Binding a lysine-rich helix on a flavodoxin-like protein

A surface that mixes lysines, amides and hydrocarbon poses a problem of chemical matching. A lysine offers both a charged tip and a greasy stem, and an amide can be either hydrogen bonded or packed against, so a binder must choose which character to meet at each point. The target here is a flavodoxin-like domain-containing protein from Candidatus Lokiarchaeota, and the binder is a helical miniprotein of 63 residues. All structures and outcomes below are model-based predictions, untested by experiment.

Target sequence: MENLIIILYYSRENHTKTLAKRFLDIFREFLPMNFRIEMMHATEIDYTKLKTCAGIVVGSPDYFGYVSGYIKIFFDEIYLHKEEYHKRPIIGFITHGGGGKAEKKLRDLFTYFDFEIIDPIISVKLDNITSKIENQIQKSGLKMLKLIKKPSN

Starting binder sequence: SPLERFLAILEQRKANGEAYLAGLTDEERRRAIAGEDEESEPYQNYETYVATLEKIEMTKELL

In silico complex, binder last:
């Protein structure tokens, strides 16, 4: 396991990219010096890094109550390797125009693969990142660090 | 260390939150704690204060 956190996201309109960048910047405020954090766009996935990283953040826009097709493809591709992701700490976020229903779909995917889900999945209208959202990103990142330092057997 | 610097920032925010809440009237404070108007400045400051306390404890556990 590498001391690497990957923010896997899909973004067409930059709202999801803006939130992914906020995750990156906030986590860098407290990540130990021996940790790396990288953004990875879902159209250019490095599966070797994802298999060996310590934690994953998954971000998607809400497209008609579903995650992006590119995010779904990631889960389709790892299906036959799901034991390699067992109990991997994972954080989710959704950007939406007014509904946020993709949140449940993302949670269902995390549950199917038996990820160690860090609640809540963060839901943001467009890229309106409030102080409440930033507080939650910080709490989720600290919880991820705790899980990484105390891995499941 | 990043975690120690982060903790120092959080402790400063905790002190600021305490001063803010102490400056509220008893009714403003009661309403903020009860969550009666989640758009209000007192509620938002109260929630941030509670989150700050949680983050302090989580950060200490990592050190």
């Amino acid at each position: 396991m590498e001391n690497l956190i990957i923010i896997l996201y899909y973004s067409r309109e930059n709202h999801t990219k803006t939130l992914a960048k906020r995750f990156l910047d906030i986590f860098r405020e407290f990540l130990p010096m021996n940790f790396r954090i990288e953004m990875m766009h879902a159209t250019e996935i490095d599966y070797t890094k994802l298999k060996t990283c310590a934690g994953i953040v998954v971000g998607s826009p809400d497209y008609f109550g579903y995650v992006s097709g590119y995010i779904k493809i990631f889960f389709d591709e790892i299906y036959l390797h799901k034991e390699e992701y067992h109990k991997r700490p994972i954080i989710g976020f959704i950007t939406h125009g007014g509904g946020g229903k993709a949140e449940k779909k993302l949670r269902d995917l995390f549950t199917y693969f038996d990820f160690e889900i860090i609640d809540p999945i963060i839901s943001v209208k467009l890229d309106n990142i409030t102080s409440k959202i930033e507080n939650q990103i910080q709490k989720s990142g600290l919880k991820m660090l705790k899980l990484i330092k105390k891995p499941s057997n | 260390s990043p975690l120690e610097r982060f903790l120092a920032i959080l402790e400063q925010r905790k002190a600021n939150g305490e001063a803010y809440l102490a400056g509220l009237t008893d009714e403003e404070r009661r309403r903020a704690i009860a969550g009666e108007d989640e758009e209000s400045e007192p509620y938002q400051n109260y929630e941030t204060y509670v989150a700050t306390l949680e983050k302090i404890e989580m950060t200490k556990e990592l050190l």

The binder's third helix lies along the target helix bearing Asn135, Gln138, Lys139, Leu142, Lys143, Leu145 and Lys146. Its first helix reaches the target's Phe30 and the following loop. Each candidate carries mutations in the binder and is compared with the template, the best design so far.

The first candidate changes leucine 62 to phenylalanine. Near the end of the third helix, this leucine packs against the target's Leu142, Leu145 and Lys146, and its backbone hydrogen bonds to Lys149. The mutant's predicted binding is greatly diminished. No reliable bound arrangement emerges, so one can only suspect that a flat ring fits here less well than a branched chain.

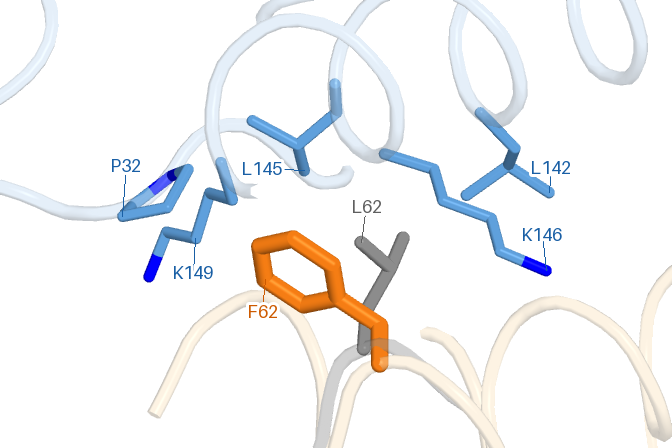
Leucine 62 to phenylalanine near the target's Leu142, Leu145 and Lys146, with the old side chain gray, the new one orange and target residues blue. Each close-up shows one of several predicted models, with close polar atoms joined by dashes; a bond that most other predictions lack is treated as absent in the text.

The next candidate combines isoleucine 9 to tyrosine with methionine 58 to leucine. Ile9 has no persistent target contact, while Met58 lies against the target's Lys139, Leu142 and Lys143. If we introduce both, the model shows tighter binding, and this candidate becomes the template. Tyr9 also stays clear of the target, Leu58 keeps Leu142 and Lys143, and the binder's Glu47 gains a hydrogen bond to Asn135. Leucine may cost less to immobilize than flexible methionine, but neither mutation can be credited separately.

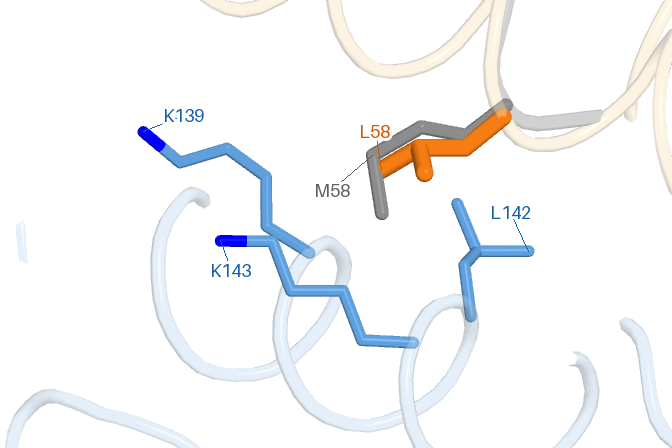
Methionine 58 to leucine beside the target's Lys139, Leu142 and Lys143.

Leucine 58 to isoleucine rearranges the side chain now resting on the target's Leu142 and Lys143. Once it is in the sequence, predicted affinity is lower. Ile58 keeps both partners and the binder's Leu3 reaches Leu145, but its Leu62 loses Leu142 and the backbone bond to Lys149. Branching close to the backbone may shift the end of the helix.

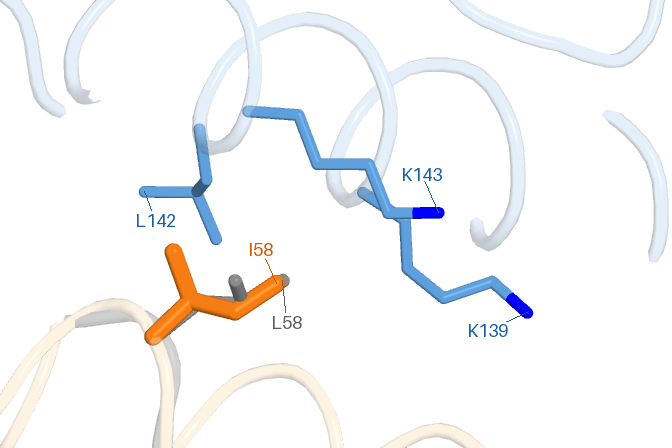
Leucine 58 to isoleucine beside the target's Lys139, Leu142 and Lys143.

Glutamate 47 to leucine replaces an acid that packs against the target's Lys132 and hydrogen bonds to Asn135. Taken on its own, it appears in the model to disfavor binding strongly. Leu47 only grazes Lys132, and the binder's Leu3 leaves Phe30. Hydrocarbon can neither accept the hydrogen bond nor complement the lysine's charge, which probably explains the loss.

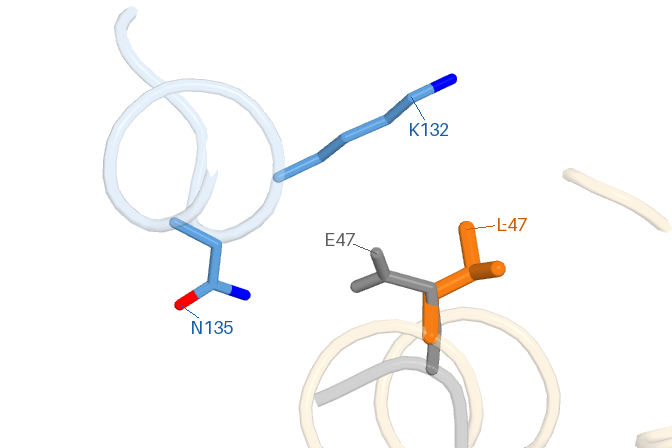
Glutamate 47 to leucine near the target's Lys132 and Asn135.

Leucine 62 to aspartate puts an acid where leucine meets the target's Leu142, Leu145 and Lys146. Computed binding is sharply diminished for this mutant, and the model cannot place it with confidence. Despite the nearby lysines, a short carboxylate is probably a poor cover for the target's leucines.

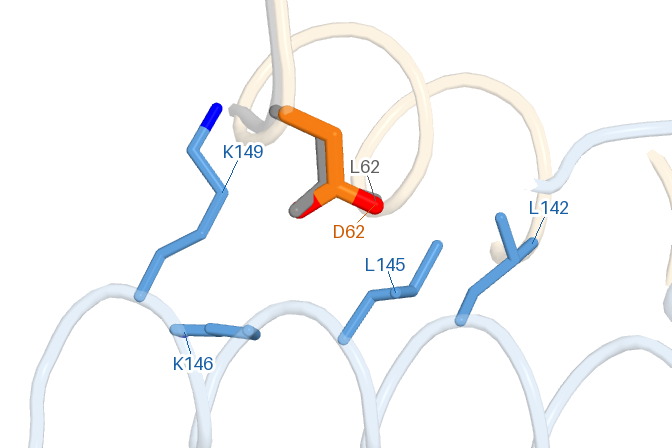
Leucine 62 to aspartate, overlaid on the template's pose, with the target's Leu142, Leu145, Lys146 and Lys149.

Phenylalanine 6 to isoleucine alters a first-helix residue that touches the target's Phe30, Gln138 and Leu142. With this mutation, we see much looser predicted binding. The complex has no dependable geometry. Isoleucine plausibly lacks the reach and flat face with which the ring bridges separate target helices.

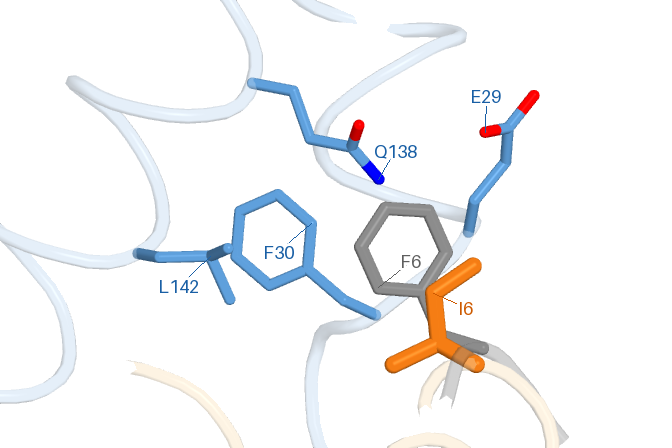
Phenylalanine 6 to isoleucine among the target's Glu29, Phe30, Gln138 and Leu142.

Glutamate 47 to arginine reverses the charge facing the target's Lys132 and Asn135. With arginine in place, expected affinity is far lower. Arg47 finds no lasting partner, consistent with repulsion from the lysine and loss of a hydrogen bond acceptor.

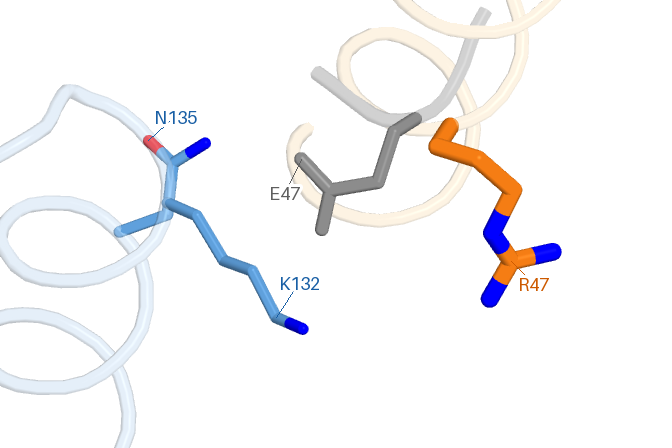
Glutamate 47 to arginine near the target's Lys132 and Asn135.

Leucine 58 to glutamate brings charge to the residue lying on the target's Leu142 and Lys143. By itself, it is predicted to disfavor binding heavily. No convincing complex forms in the model. The likely cost is stripping water from a carboxylate held against Leu142, which the flanking lysines may not repay.

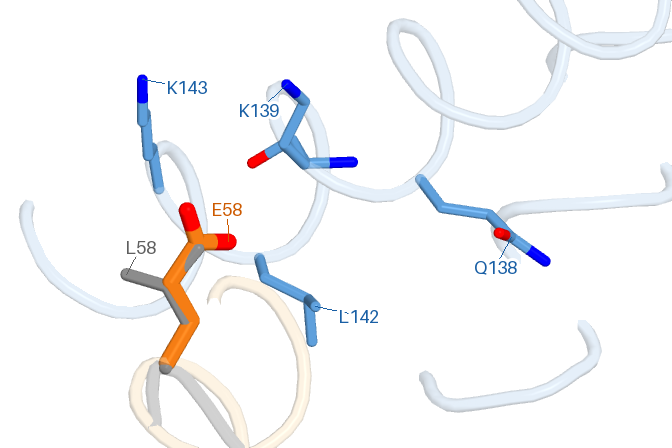
Leucine 58 to glutamate, overlaid on the template's pose, with the target's Gln138, Lys139, Leu142 and Lys143.

Another candidate pairs proline 2 to glutamate with leucine 58 to isoleucine. Pro2 sits against the target's Phe30, Leu31 and Met33, and Leu58 against Leu142 and Lys143. The mutant's modelled binding is diminished. Glu2 gives up Leu31, and Ile58 keeps its partners while the binder's Leu62 again loses Leu142. Isoleucine alone gives a similar result, so little can be assigned to Glu2.

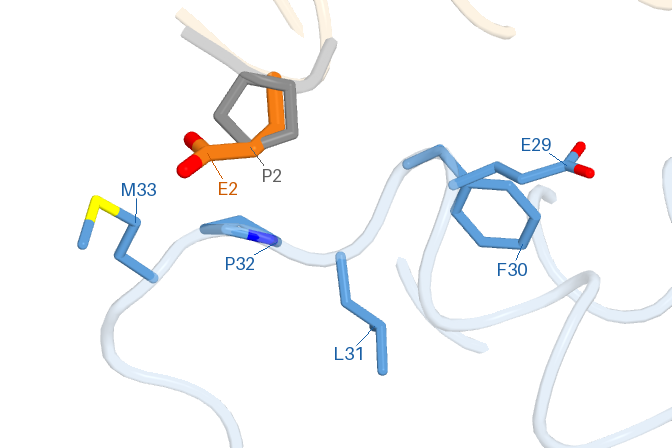
Proline 2 to glutamate beside the target's Phe30, Leu31 and Met33.

Lysine 55 to histidine comes together with leucine 62 to glutamate. Lys55 hydrogen bonds to the target's Asn135 and Gln138 and packs along Gln138, Lys139 and Leu142; Leu62 covers Leu142, Leu145 and Lys146. If we introduce the pair, predicted binding is looser. His55 keeps much the same partners, and the binder's Arg13 gains a hydrogen bond to Gln138. Glu62 forms a salt bridge with Lys149 but leaves Leu142, while the binder's Leu58 leaves Lys143. Lost packing may outweigh the polar gains, though the mutations cannot be separated.

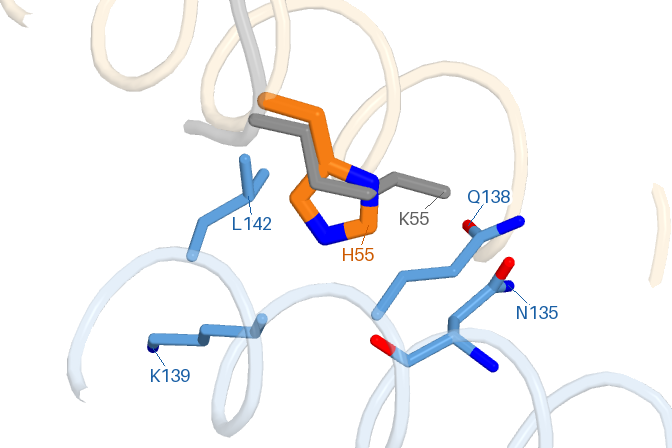
Lysine 55 to histidine with the target's Asn135, Gln138, Lys139 and Leu142.

Glutamate 47 to arginine next accompanies alanine 51 to aspartate. Glu47 engages the target's Lys132 and Asn135, and Ala51 rests on Asn135. Once both are present, computed affinity is lower. Arg47 again has no stable contact, while Asp51 forms a salt bridge with Lys139. The decline is milder than with arginine alone, perhaps because the new acid partly offsets the charge reversal.

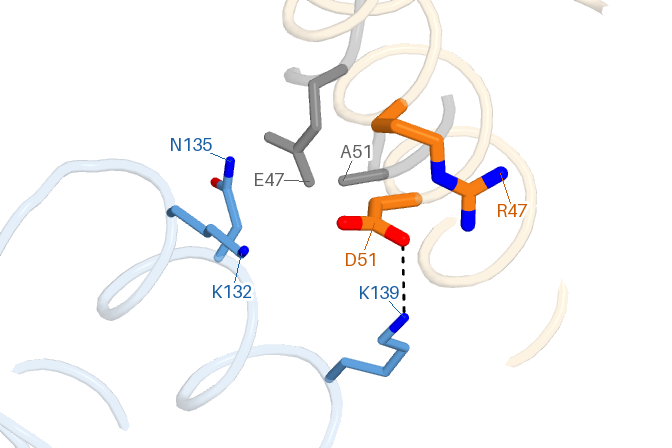
Alanine 51 to aspartate and glutamate 47 to arginine near the target's Lys132, Asn135 and Lys139.

Alanine 51 to aspartate, singly, replaces only the methyl group against the target's Asn135. Taken on its own, it appears to disfavor modelled binding. The salt bridge to Lys139 forms and the binder's Lys55 draws closer to Asn135, but its Glu47 loses the hydrogen bond to that asparagine. With Glu47 present, a second acid one turn away may disturb more than it adds.

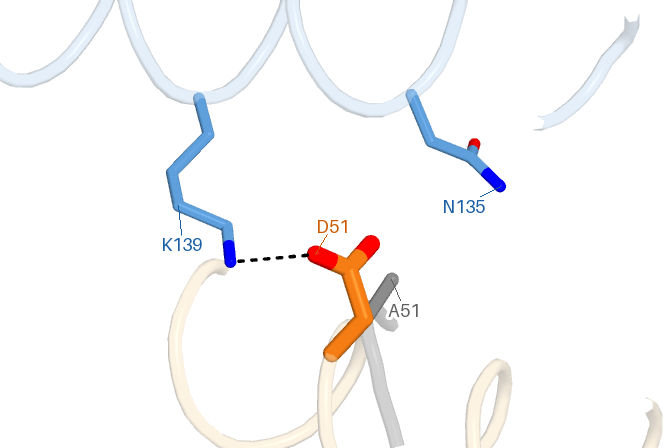
Alanine 51 to aspartate between the target's Asn135 and Lys139.

Phenylalanine 6 to tryptophan is combined with glutamate 47 to arginine. Phe6 spans the target's Phe30, Gln138 and Leu142, while Glu47 meets Lys132 and Asn135. This mutant's predicted binding is greatly diminished. Trp6 touches Glu29, Phe30 and Gln138 but misses Leu142, and Arg47 remains unengaged. Arginine alone causes a large loss, so tryptophan's own effect is uncertain.

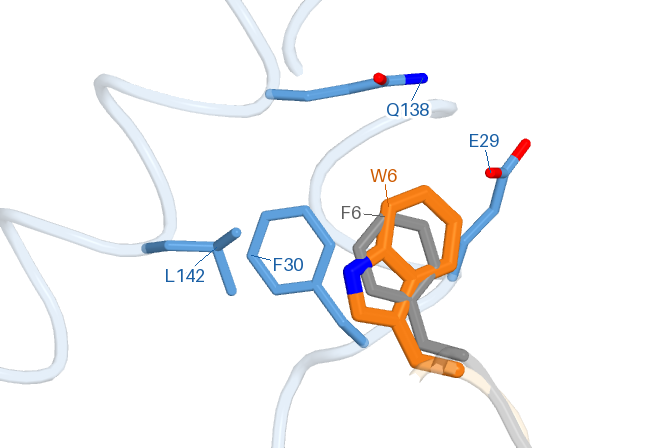
Phenylalanine 6 to tryptophan among the target's Glu29, Phe30, Gln138 and Leu142.

Glutamate 54 to lysine changes a residue that forms salt bridges with the target's Lys139 and Lys143. If we introduce it, the model shows far looser binding. No trustworthy placement is found, probably because attraction to those lysines turns into repulsion.

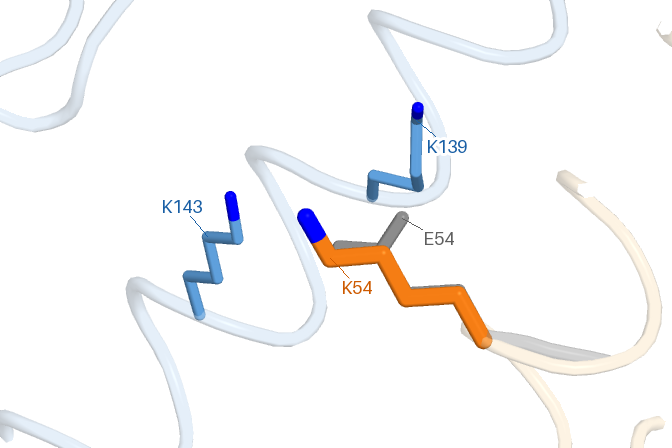
Glutamate 54 to lysine, overlaid on the template's pose, with the target's Lys139 and Lys143.

Lysine 55 to leucine replaces the side chain that hydrogen bonds to the target's Asn135 and Gln138 and lies along Lys139 and Leu142. Once leucine is in the sequence, predicted affinity is much higher, and this candidate becomes the template. Leu55 packs on Gln138 and Lys139. The binder's Arg13 takes over hydrogen bonding to both amides, and its Leu58 gains Lys139, although Leu3 leaves Phe30. The likely benefit is removing a positive charge beside Lys139 while keeping the target's amides satisfied.

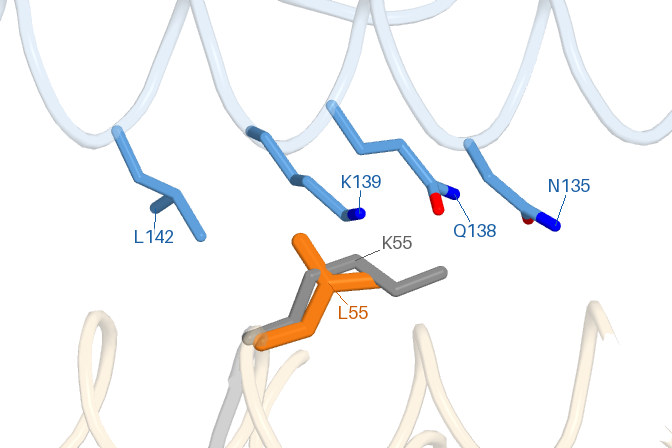
Lysine 55 to leucine with the target's Asn135, Gln138, Lys139 and Leu142.

On this template, glutamate 47 to tyrosine joins leucine 58 to tryptophan. Glu47 still meets the target's Lys132 and Asn135, and Leu58 touches Lys139, Leu142 and Lys143. Taken together, the mutations are predicted to disfavor binding. Tyr47 keeps Lys132 without the hydrogen bond, Trp58 loses Lys143, and the binder's Glu54 loses its salt bridge to Lys143. Either ring could be responsible.

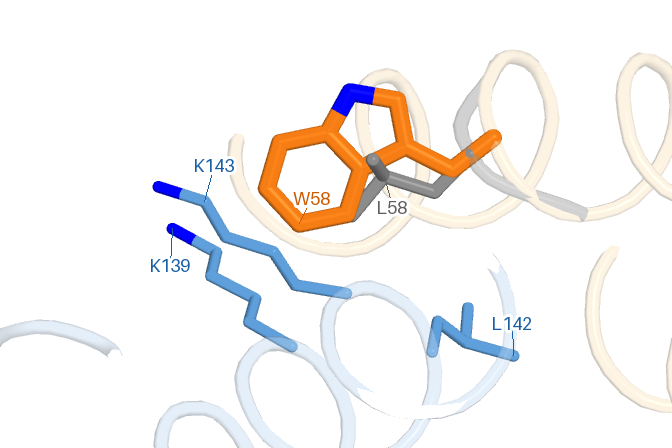
Leucine 58 to tryptophan beside the target's Lys139, Leu142 and Lys143.

Leucine 3 to glutamine makes polar a residue now packed against the target's Leu145. The mutant's computed binding is essentially preserved, and the template stays. Gln3 hydrogen bonds to the backbone of the target's Phe30, while the binder's Phe6 and Leu62 lose Leu142. The gain and losses may roughly cancel.

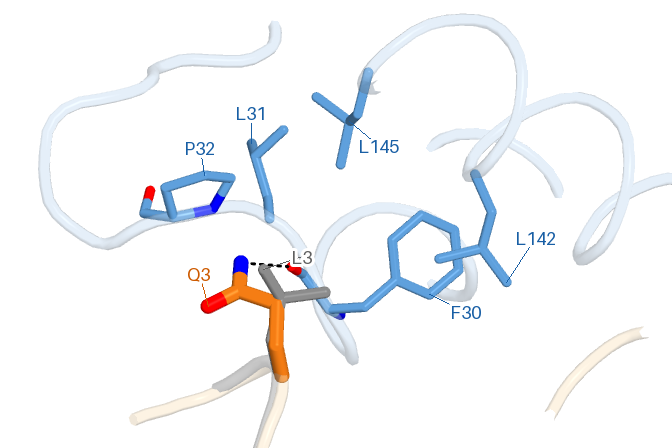
Leucine 3 to glutamine near the target's Phe30, Leu142 and Leu145.

Leucine 62 to tryptophan enlarges the side chain on the target's Leu142, Leu145 and Lys146. If we introduce it, we see looser predicted binding. Trp62 reaches Pro32 and Lys149 and hydrogen bonds to the backbone of Leu145, but both it and the binder's Phe6 lose Leu142. Peripheral contacts seem a poor exchange for that packing, though the contacts do not explain why tryptophan costs less here than phenylalanine does in the starting design.

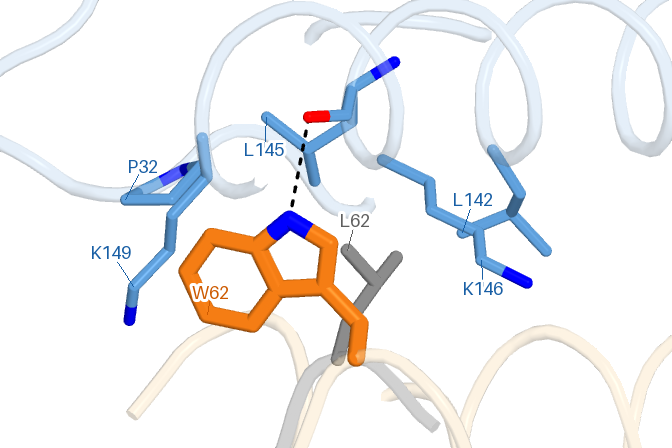
Leucine 62 to tryptophan among the target's Pro32, Leu142, Leu145, Lys146 and Lys149.

The best design overall carries isoleucine 9 to tyrosine, methionine 58 to leucine and lysine 55 to leucine. It has a confidently modelled interface and is predicted to bind far better than the starting design.

Final binder sequence: SPLERFLAYLEQRKANGEAYLAGLTDEERRRAIAGEDEESEPYQNYETYVATLELIELTKELL

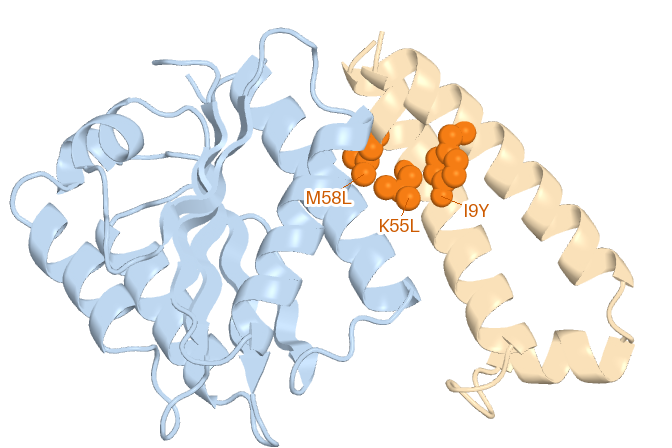
The final complex, with the target pale blue, the binder pale orange and side chains that differ from the start as orange spheres.

For this target, the predictions favor a hydrophobic center edged with acids. The binder's Phe6, Leu58 and Leu62 surround the target's Leu142, and shape appears to matter as much as greasiness: an aromatic ring suits position 6, and leucine suits 58 and 62. Leucine at 55 meets Gln138 and Lys139, leaving Arg13 to hydrogen bond to the target's amides. Glutamate is favored at 47, facing Lys132 and Asn135, and at 54, facing Lys139 and Lys143. Position 51 does better as alanine than aspartate, while position 3 tolerates glutamine.

The predictions argue against positive charge at 47, 54 or 55, acids at 58 or 62, isoleucine at 6 or 58, and aromatic rings at 62. They favor a new polar contact only where the existing packing and hydrogen bonds are not sacrificed for it.